Student: The target is a zinc-finger domain-containing protein from Streptomyces.

Its sequence is: MPCTRYRTAITAHIEGDPLPQGVTEEELVTHLTACPDCTRWSKRLRALREATDDLLRRRRSGAPAKPV

The starting nanobody is: QVQLQESGGGLVQAGGSLRLSCAASGGTSDIETMAWFRQAPGKAREFAAGIGILFGRTDYEDSVKGRFTISRDNAKNTMYLQMNSLKPEDTAVYYCAAGDHYEYDPGTRESDYDYWGKGTQVTVSS

Co-folded model of the target and the binder:
């Protein structure tokens, strides 16, 4: 299942882990360009991570949710 | 919709350094590339440096290679341009730009970018 392999690679990369063996950056970009489902998957994953990181950053700072 | 805000511009002597920042907000997960363009007085706006978001691949205009360094802090959705060894010919308005296309390397043309900041002035005196 090619899409699963690339989604695993995207997840690893976003988490700061090395790409799985047998997946190059060039292959991953090529797949993302040609596959709307994996593109949507990667965007959703990044959006969720960004929202989670922002929320956790605000809680750790002890400040209001954001300056007005 | 993506919003970009530049900061860090100013007046600096030749040989000096500045660090520009571009804070991105609103739908930032759609951004795949970011870049700095600059417009010197009386000239067209031109590519200076760019970065691909997914793998961090960079590209630089020849006249700034080795002097400018583009980077991005994923946790803050902020792109930076460290400008060292500044010259009077680097005097320009610097614009942050962002695009939602998928590429290994950032595009070097204005048409490659969909979102633009208001620009920040950098002035390098002799």
């Amino acid at each position: 299942m090619p899409c699963t392999r690339y989604r695993t690679a995207i997840t690893a990369h976003i988490e700061g882990d090395p790409l799985p063996q047998g997946v190059t950056e060039e292959e991953l970009v090529t797949h993302l360009t040609a596959c709307p489902d994996c593109t949507r998957w990667s965007k959703r994953l990044r959006a969720l991570r960004e929202a989670t990181d922002d929320l956790l950053r605000r809680r750790r700072s002890g400040a209001p949710a954001k300056p007005v | 919709q993506v919003q970009l805000q530049e900061s860090g511009g100013g007046l600096v002597q030749a040989g000096g350094s500045l660090r520009l920042s571009c804070a991105a907000s609103g739908g930032t997960s759609d951004i795949e590339t970011m870049a700095w363009f600059r417009q010197a007085p009386g000239k067209a706006r031109e590519f200076a440096a760019g970065i691909g978001i997914l793998f961090g691949r960079t590209d630089y205009e020849d006249s700034v290679k080795g002097r400018f360094t583009i980077s991005r802090d994923n946790a803050k959705n902020t792109m930076y341009l460290q400008m060292n060894s500044l010259k009077p010919e680097d005097t320009a308005v610097y614009y942050c730009a962002a695009g939602d296309h998928y590429e290994y390397d950032p595009g070097t043309r204005e048409s490659d970018y969909d979102y633009w900041g208001k620009g920040t002035q950098v002035t390098v005196s002799s």

Tutor: Every structure and outcome we discuss is a computational prediction, not a measurement.

Student: What happens when the binder takes D30R and E32Y in its CDR1 loop and Y102I in CDR3, numbering sequentially along each chain?

Tutor: By the score, this variant is about level with the template, meaning the best design so far, which here is the starting nanobody. Neither has a reliable predicted position on the target, so there are no contacts to compare. The substitutions are not kept.

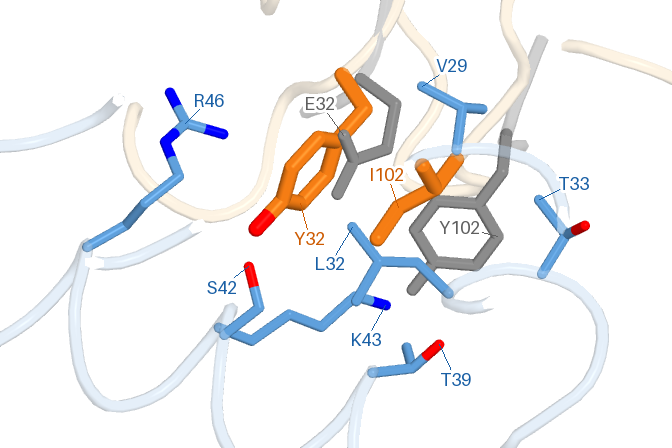
Binder substitutions Y102I and E32Y, with old side chains gray and new ones orange, beside target residues in blue, including Leu32, Thr39, Lys43 and Arg46. In every panel, a dashed line is a polar contact in that particular model; the text follows the consensus of the predictions, so the two can differ.

Student: And Y102I on its own?

Tutor: It makes no real difference to the score, and the template stays. The original Tyr102 cannot be placed reliably, whereas Ile102 rests against target Leu32. Two aliphatic side chains suit each other, but that pairing alone brings no advantage here.

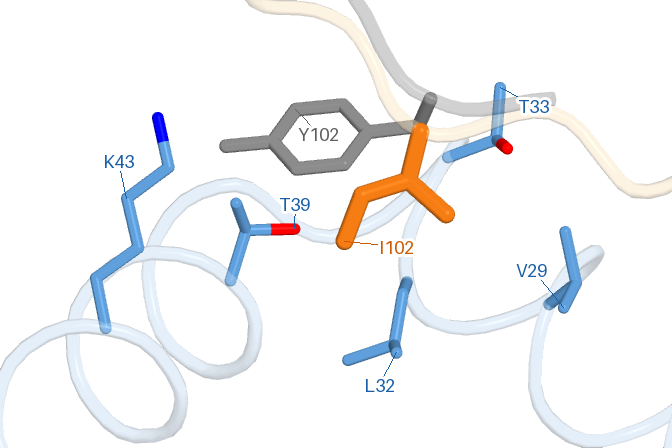
Y102I with target Val29, Leu32, Thr33, Thr39 and Lys43.

Student: What about shortening the acidic side chain in CDR1 with E32D?

Tutor: That roughly ties with the template and is set aside. Glu32 has no dependable contacts, while Asp32 forms salt bridges with target Lys43 and Arg46. The charges are complementary, yet a plausible contact need not make a better design.

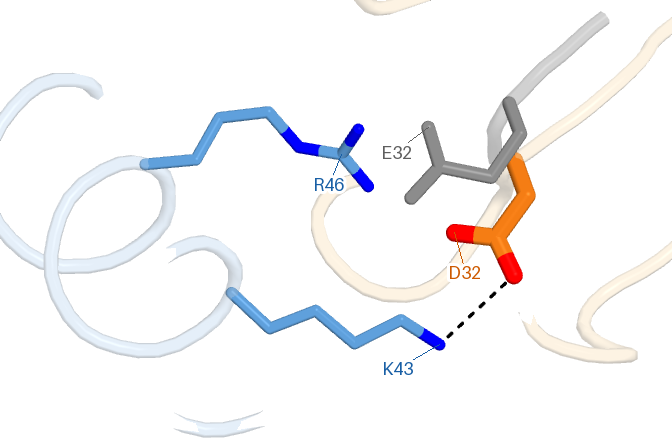
E32D with target Lys43 and Arg46.

Student: How does reversing that charge with E32K fare?

Tutor: It is inferior by the score. Neither version is placed with confidence, but since an aspartate here can reach target Lys43 and Arg46, one inference is that those positive residues repel a lysine.

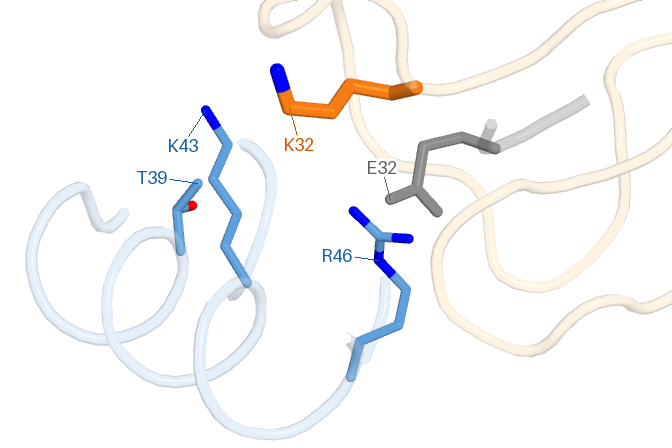
E32K with target Thr39, Lys43 and Arg46.

Student: What does T28A do, also in CDR1?

Tutor: The score is essentially unchanged, so the binder keeps Thr28. Alanine removes the hydroxyl and makes no consistent contact with the target, while the threonine's partners in the template are uncertain.

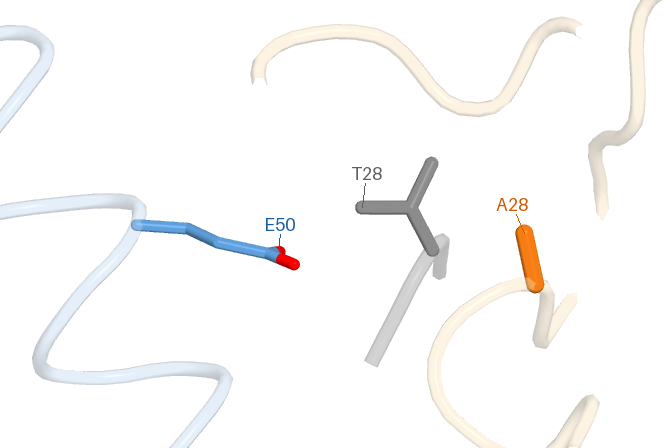
T28A with target Glu50.

Student: Suppose I31W in CDR1 comes with L54N and F55L in CDR2.

Tutor: That combination is inferior by the score. It adds bulk at binder position 31, makes 54 polar and removes the ring at 55. With no trustworthy pose and three simultaneous substitutions, none can be singled out.

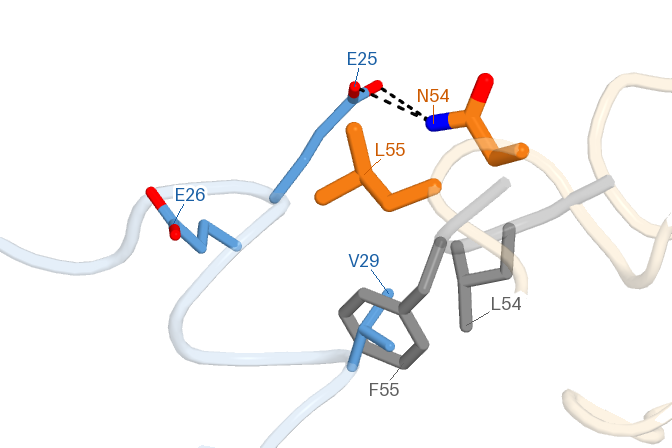
F55L and L54N with target Glu25, Glu26 and Val29, the old binder overlaid on the new pose.

Student: And an aromatic ring in CDR1, with T28Y?

Tutor: The variant scores on a par with the template, which stays. Its placement remains uncertain, and neither a smaller nor a larger side chain at this position has shifted the result.

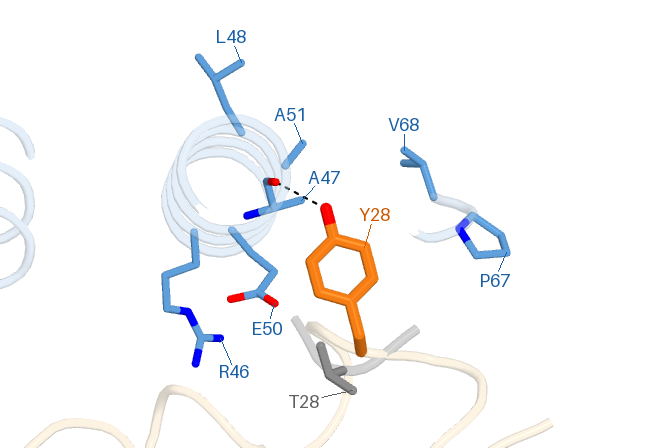
T28Y with target residues including Arg46, Ala47, Glu50 and Ala51.

Student: What comes of I53D in CDR2?

Tutor: By the score, it is inferior. A hydrophobic side chain gives way to a charged one, which could disturb the loop or be costly to bury, but there is no dependable pose to support either idea.

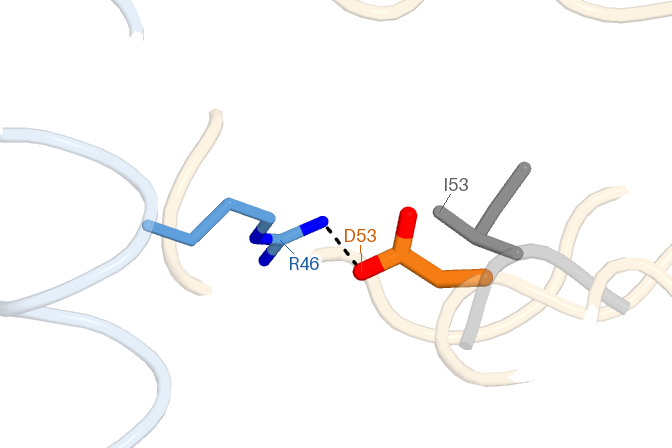
I53D with target Arg46.

Student: How about T33A in the binder's CDR1?

Tutor: It is neither superior nor inferior by the score, and is not adopted. Trimming the threonine to a methyl side chain leaves the binder's position unresolved, as before.

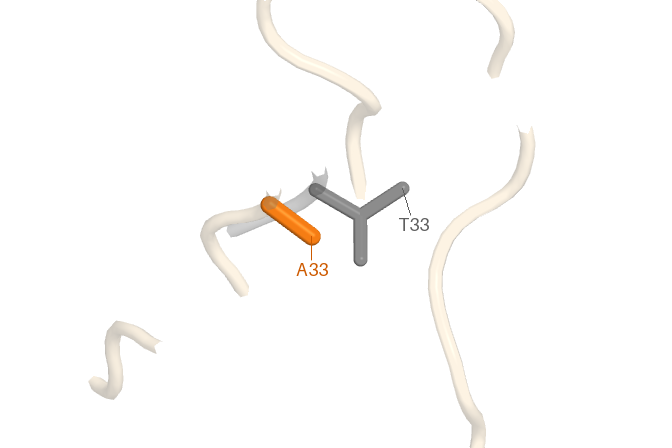
Binder substitution T33A, with no target residue near enough to draw.

Student: What is the result of F55Y in CDR2?

Tutor: This variant is inferior by the score. The only addition is a hydroxyl on the ring, which suggests that the position prefers a fully nonpolar side chain. That is an inference, since neither complex is modelled reliably.

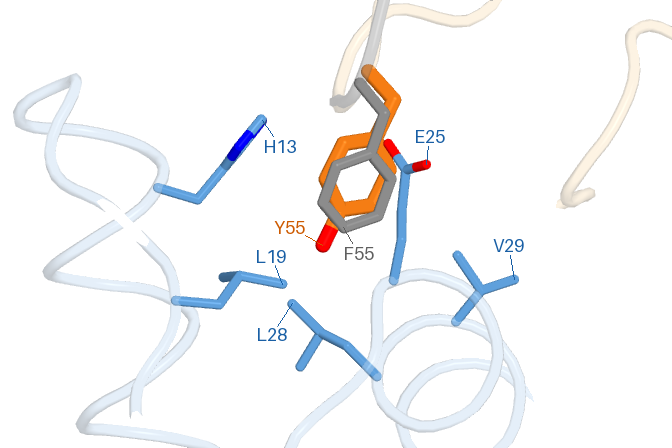
F55Y with target His13, Leu19, Glu25, Leu28 and Val29.

Student: And F55H together with E103P and Y104F in CDR3?

Tutor: The score marks it as inferior. Histidine is more polar than phenylalanine, proline constrains the backbone, and Y104F removes a hydroxyl. Any of these could matter, and no settled pose separates them.

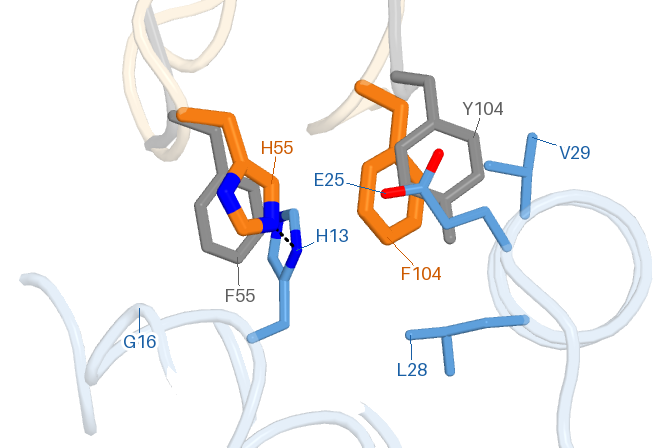
Y104F and F55H with target His13, Gly16, Glu25, Leu28 and Val29, the old binder overlaid on the new pose.

Student: What if F55L is combined with Y102S and Y104N?

Tutor: That is also inferior by the score. Three aromatic side chains become smaller ones, possibly costing packing surface, though the contacts are unknown on both sides of the comparison. Every variant replacing binder Phe55 has lost ground, but only F55Y isolates that position.

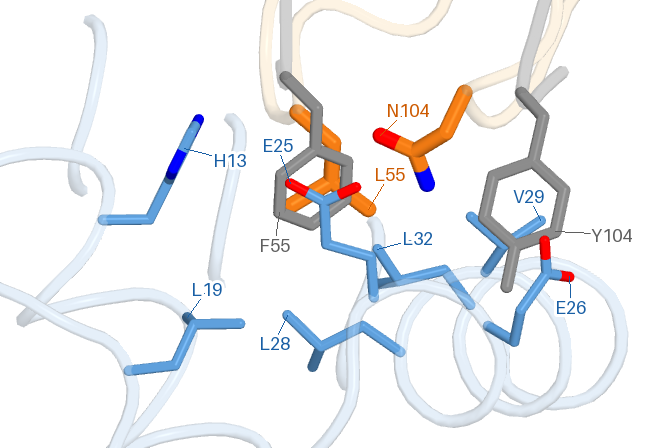
F55L and Y104N with target residues including His13, Leu19, Glu25, Glu26 and Val29.

Student: Where does T108S in CDR3 come out?

Tutor: About even by the score, so the starting nanobody is still the template. Serine keeps the hydroxyl and drops a methyl group, and no clear pose emerges with either residue.

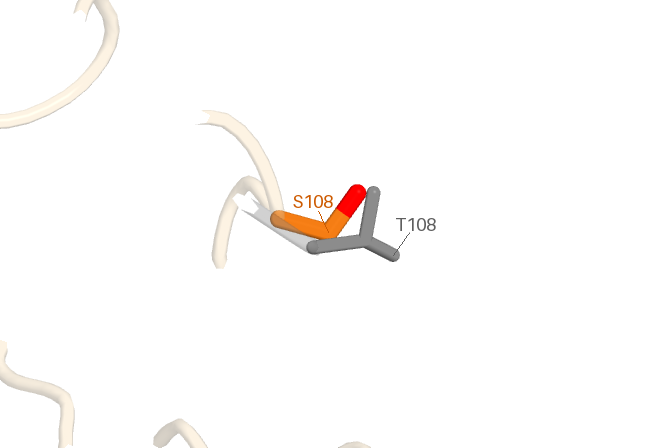
T108S, with no target residue close enough to show.

Student: What happens with E32Y in CDR1 plus H101N and Y102I in CDR3?

Tutor: This variant is superior by the score and becomes the template, carrying all three substitutions forward. Where there was no reliable pose, binder Tyr32 now hydrogen-bonds to target Ser42 and lies against Lys43 and Arg46, whose long side chains offer good surfaces for a ring. Binder Ile102 nestles against target Leu32, Thr33 and Thr39, all of which have nonpolar methyl groups.

Binder Asn101 has no persistent target contact. The other two substitutions gave no gain earlier alongside D30R, so H101N may help by shaping the loop, but no variant isolates it and the credit belongs to the combination.

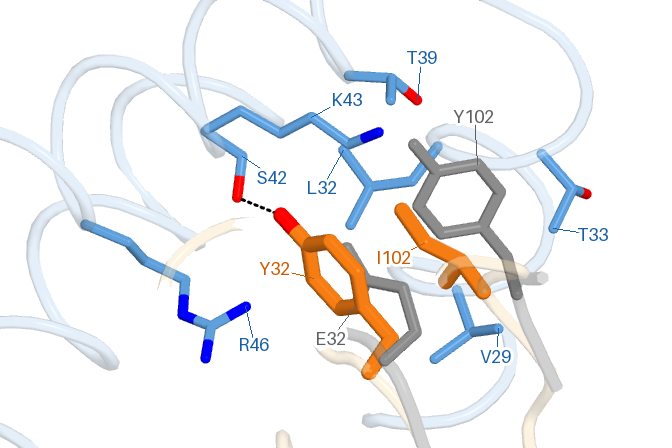
Y102I and E32Y with target residues including Leu32, Thr33, Thr39, Ser42, Lys43 and Arg46.

Student: On that template, what does E103R in CDR3 do?

Tutor: It is far superior by the score, and Arg103 joins the template. The contacts do not explain this, as both glutamate and arginine only graze target Val29. The binder even loses a hydrogen bond from its Thr28 backbone to target Arg46, and the contact between its Phe55 and target Leu28. Perhaps a positive charge is better suited to a target helix carrying Glu25 and Glu26, but no salt bridge from Arg103 is predicted.

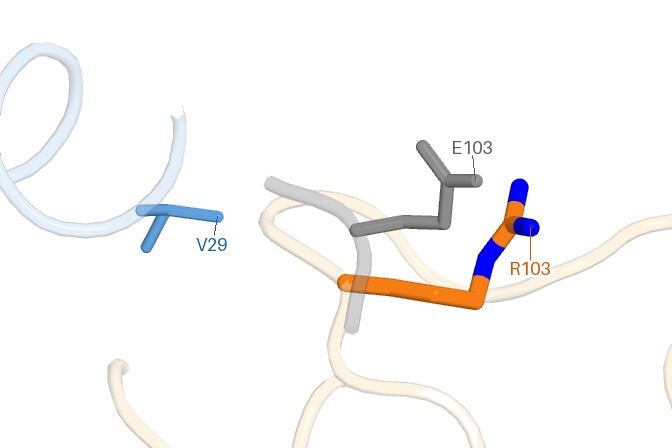
E103R with target Val29.

Student: And I102Y, which restores the original CDR3 residue there?

Tutor: By the score it is far inferior, so Ile102 stays. The isoleucine sits against target Leu32, Thr33 and Thr39, whereas with tyrosine the binder can no longer be placed confidently. The patch probably suits a compact aliphatic group better than a long ring with a polar tip. Y102I alone made no difference in the starting nanobody, so its value depends on the surrounding sequence.

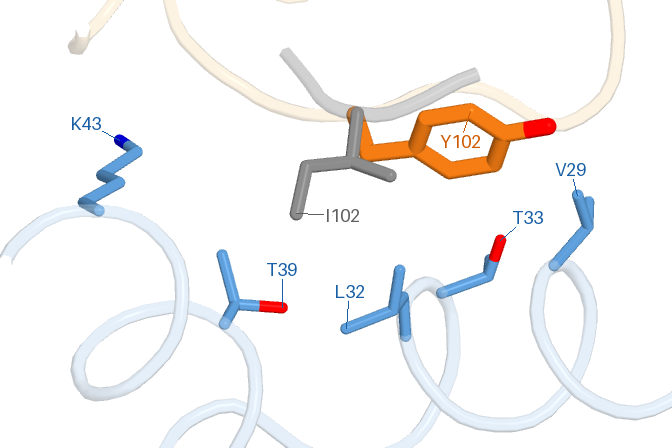
I102Y with target Val29, Leu32, Thr33, Thr39 and Lys43.

Student: How does L54M in CDR2 compare?

Tutor: It proves far inferior by the score, and the template keeps Leu54. Both residues hydrogen-bond through their backbone to target His13. Methionine adds contact with target Leu32, and binder Arg72 is no longer close to the similarly charged target Arg46. Both changes look favorable, so the contacts do not account for the loss. Methionine's greater flexibility or different shape might be responsible.

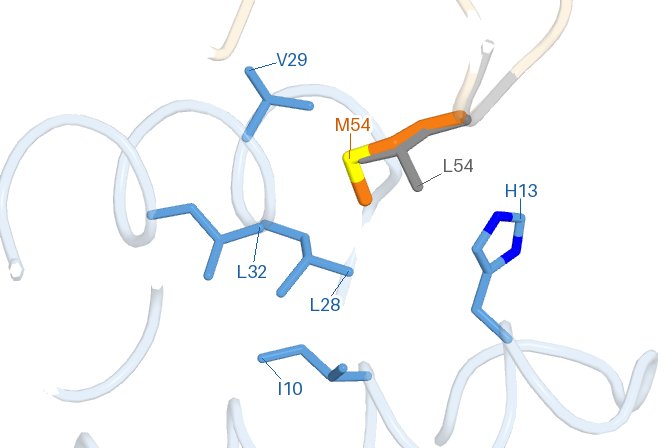
L54M with target Ile10, His13, Leu28, Val29 and Leu32.

Student: What about D30R by itself in CDR1?

Tutor: The variant is superior by the score and becomes the template. Asp30 only brushes target Arg46, and Arg30 has no lasting target contact, so the benefit is probably indirect. The binder's Thr28 backbone gains a hydrogen bond to target Glu50, and its Leu54 now meets target Ile10. Binder Ser29 loses contact with target Ala47, while the close approach of binder Arg72 to target Arg46 disappears.

A small shift of the interface may explain the gain, although relief of that repulsion did not rescue L54M. D30R was also part of the first, neutral combination, another hint that context matters.

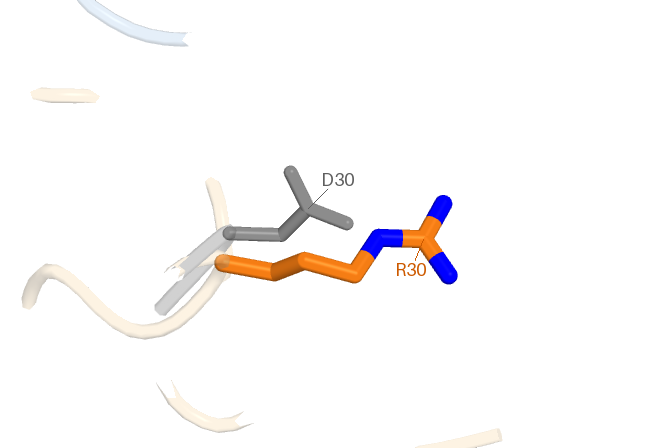
D30R, with no target residue within drawing range.

Student: Which design is best overall?

Tutor: The one carrying D30R, E32Y, H101N, Y102I and E103R. It is far superior to the starting nanobody by the score, and its interface is predicted with confidence.

Its sequence is: QVQLQESGGGLVQAGGSLRLSCAASGGTSRIYTMAWFRQAPGKAREFAAGIGILFGRTDYEDSVKGRFTISRDNAKNTMYLQMNSLKPEDTAVYYCAAGDNIRYDPGTRESDYDYWGKGTQVTVSS

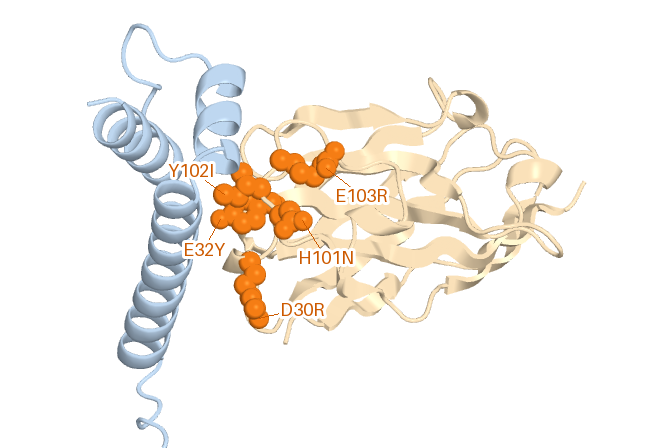
The whole final complex, with the target pale blue, the binder pale orange and side chains that differ from the start as orange spheres.

Student: So what does this target want from a binder?

Tutor: The predictions favor covering a mostly helical surface with all three loops. In CDR1, small hydroxyl-bearing Thr28 and Ser29 hydrogen-bond to target Glu50, and the backbones of binder Ser29 and Ile31 bond to target Arg46. Binder Tyr32 lays a ring against target Lys43 and Arg46.

In CDR2, they favor leucine at 54, which touches target Ile10 and bonds through its backbone to His13. At 55 they favor the nonpolar ring of phenylalanine, set against target His13, Leu19, Glu25 and Val29.

In CDR3, the Asp100 backbone bonds to target Lys43, and a branched aliphatic Ile102 fits target Leu32, Thr33 and Thr39. Binder Tyr104 hydrogen-bonds to target Glu25 and leans on Glu25, Glu26 and Val29. Arginines at binder positions 103 and 30 are favored in this background despite little direct contact.

The predictions argue against lysine at binder position 32, aspartate at 53, methionine at 54, tyrosine at 55 and, once the interface is established, tyrosine at 102. Even conservative substitutions can be costly, and an extra contact does not guarantee better predicted binding.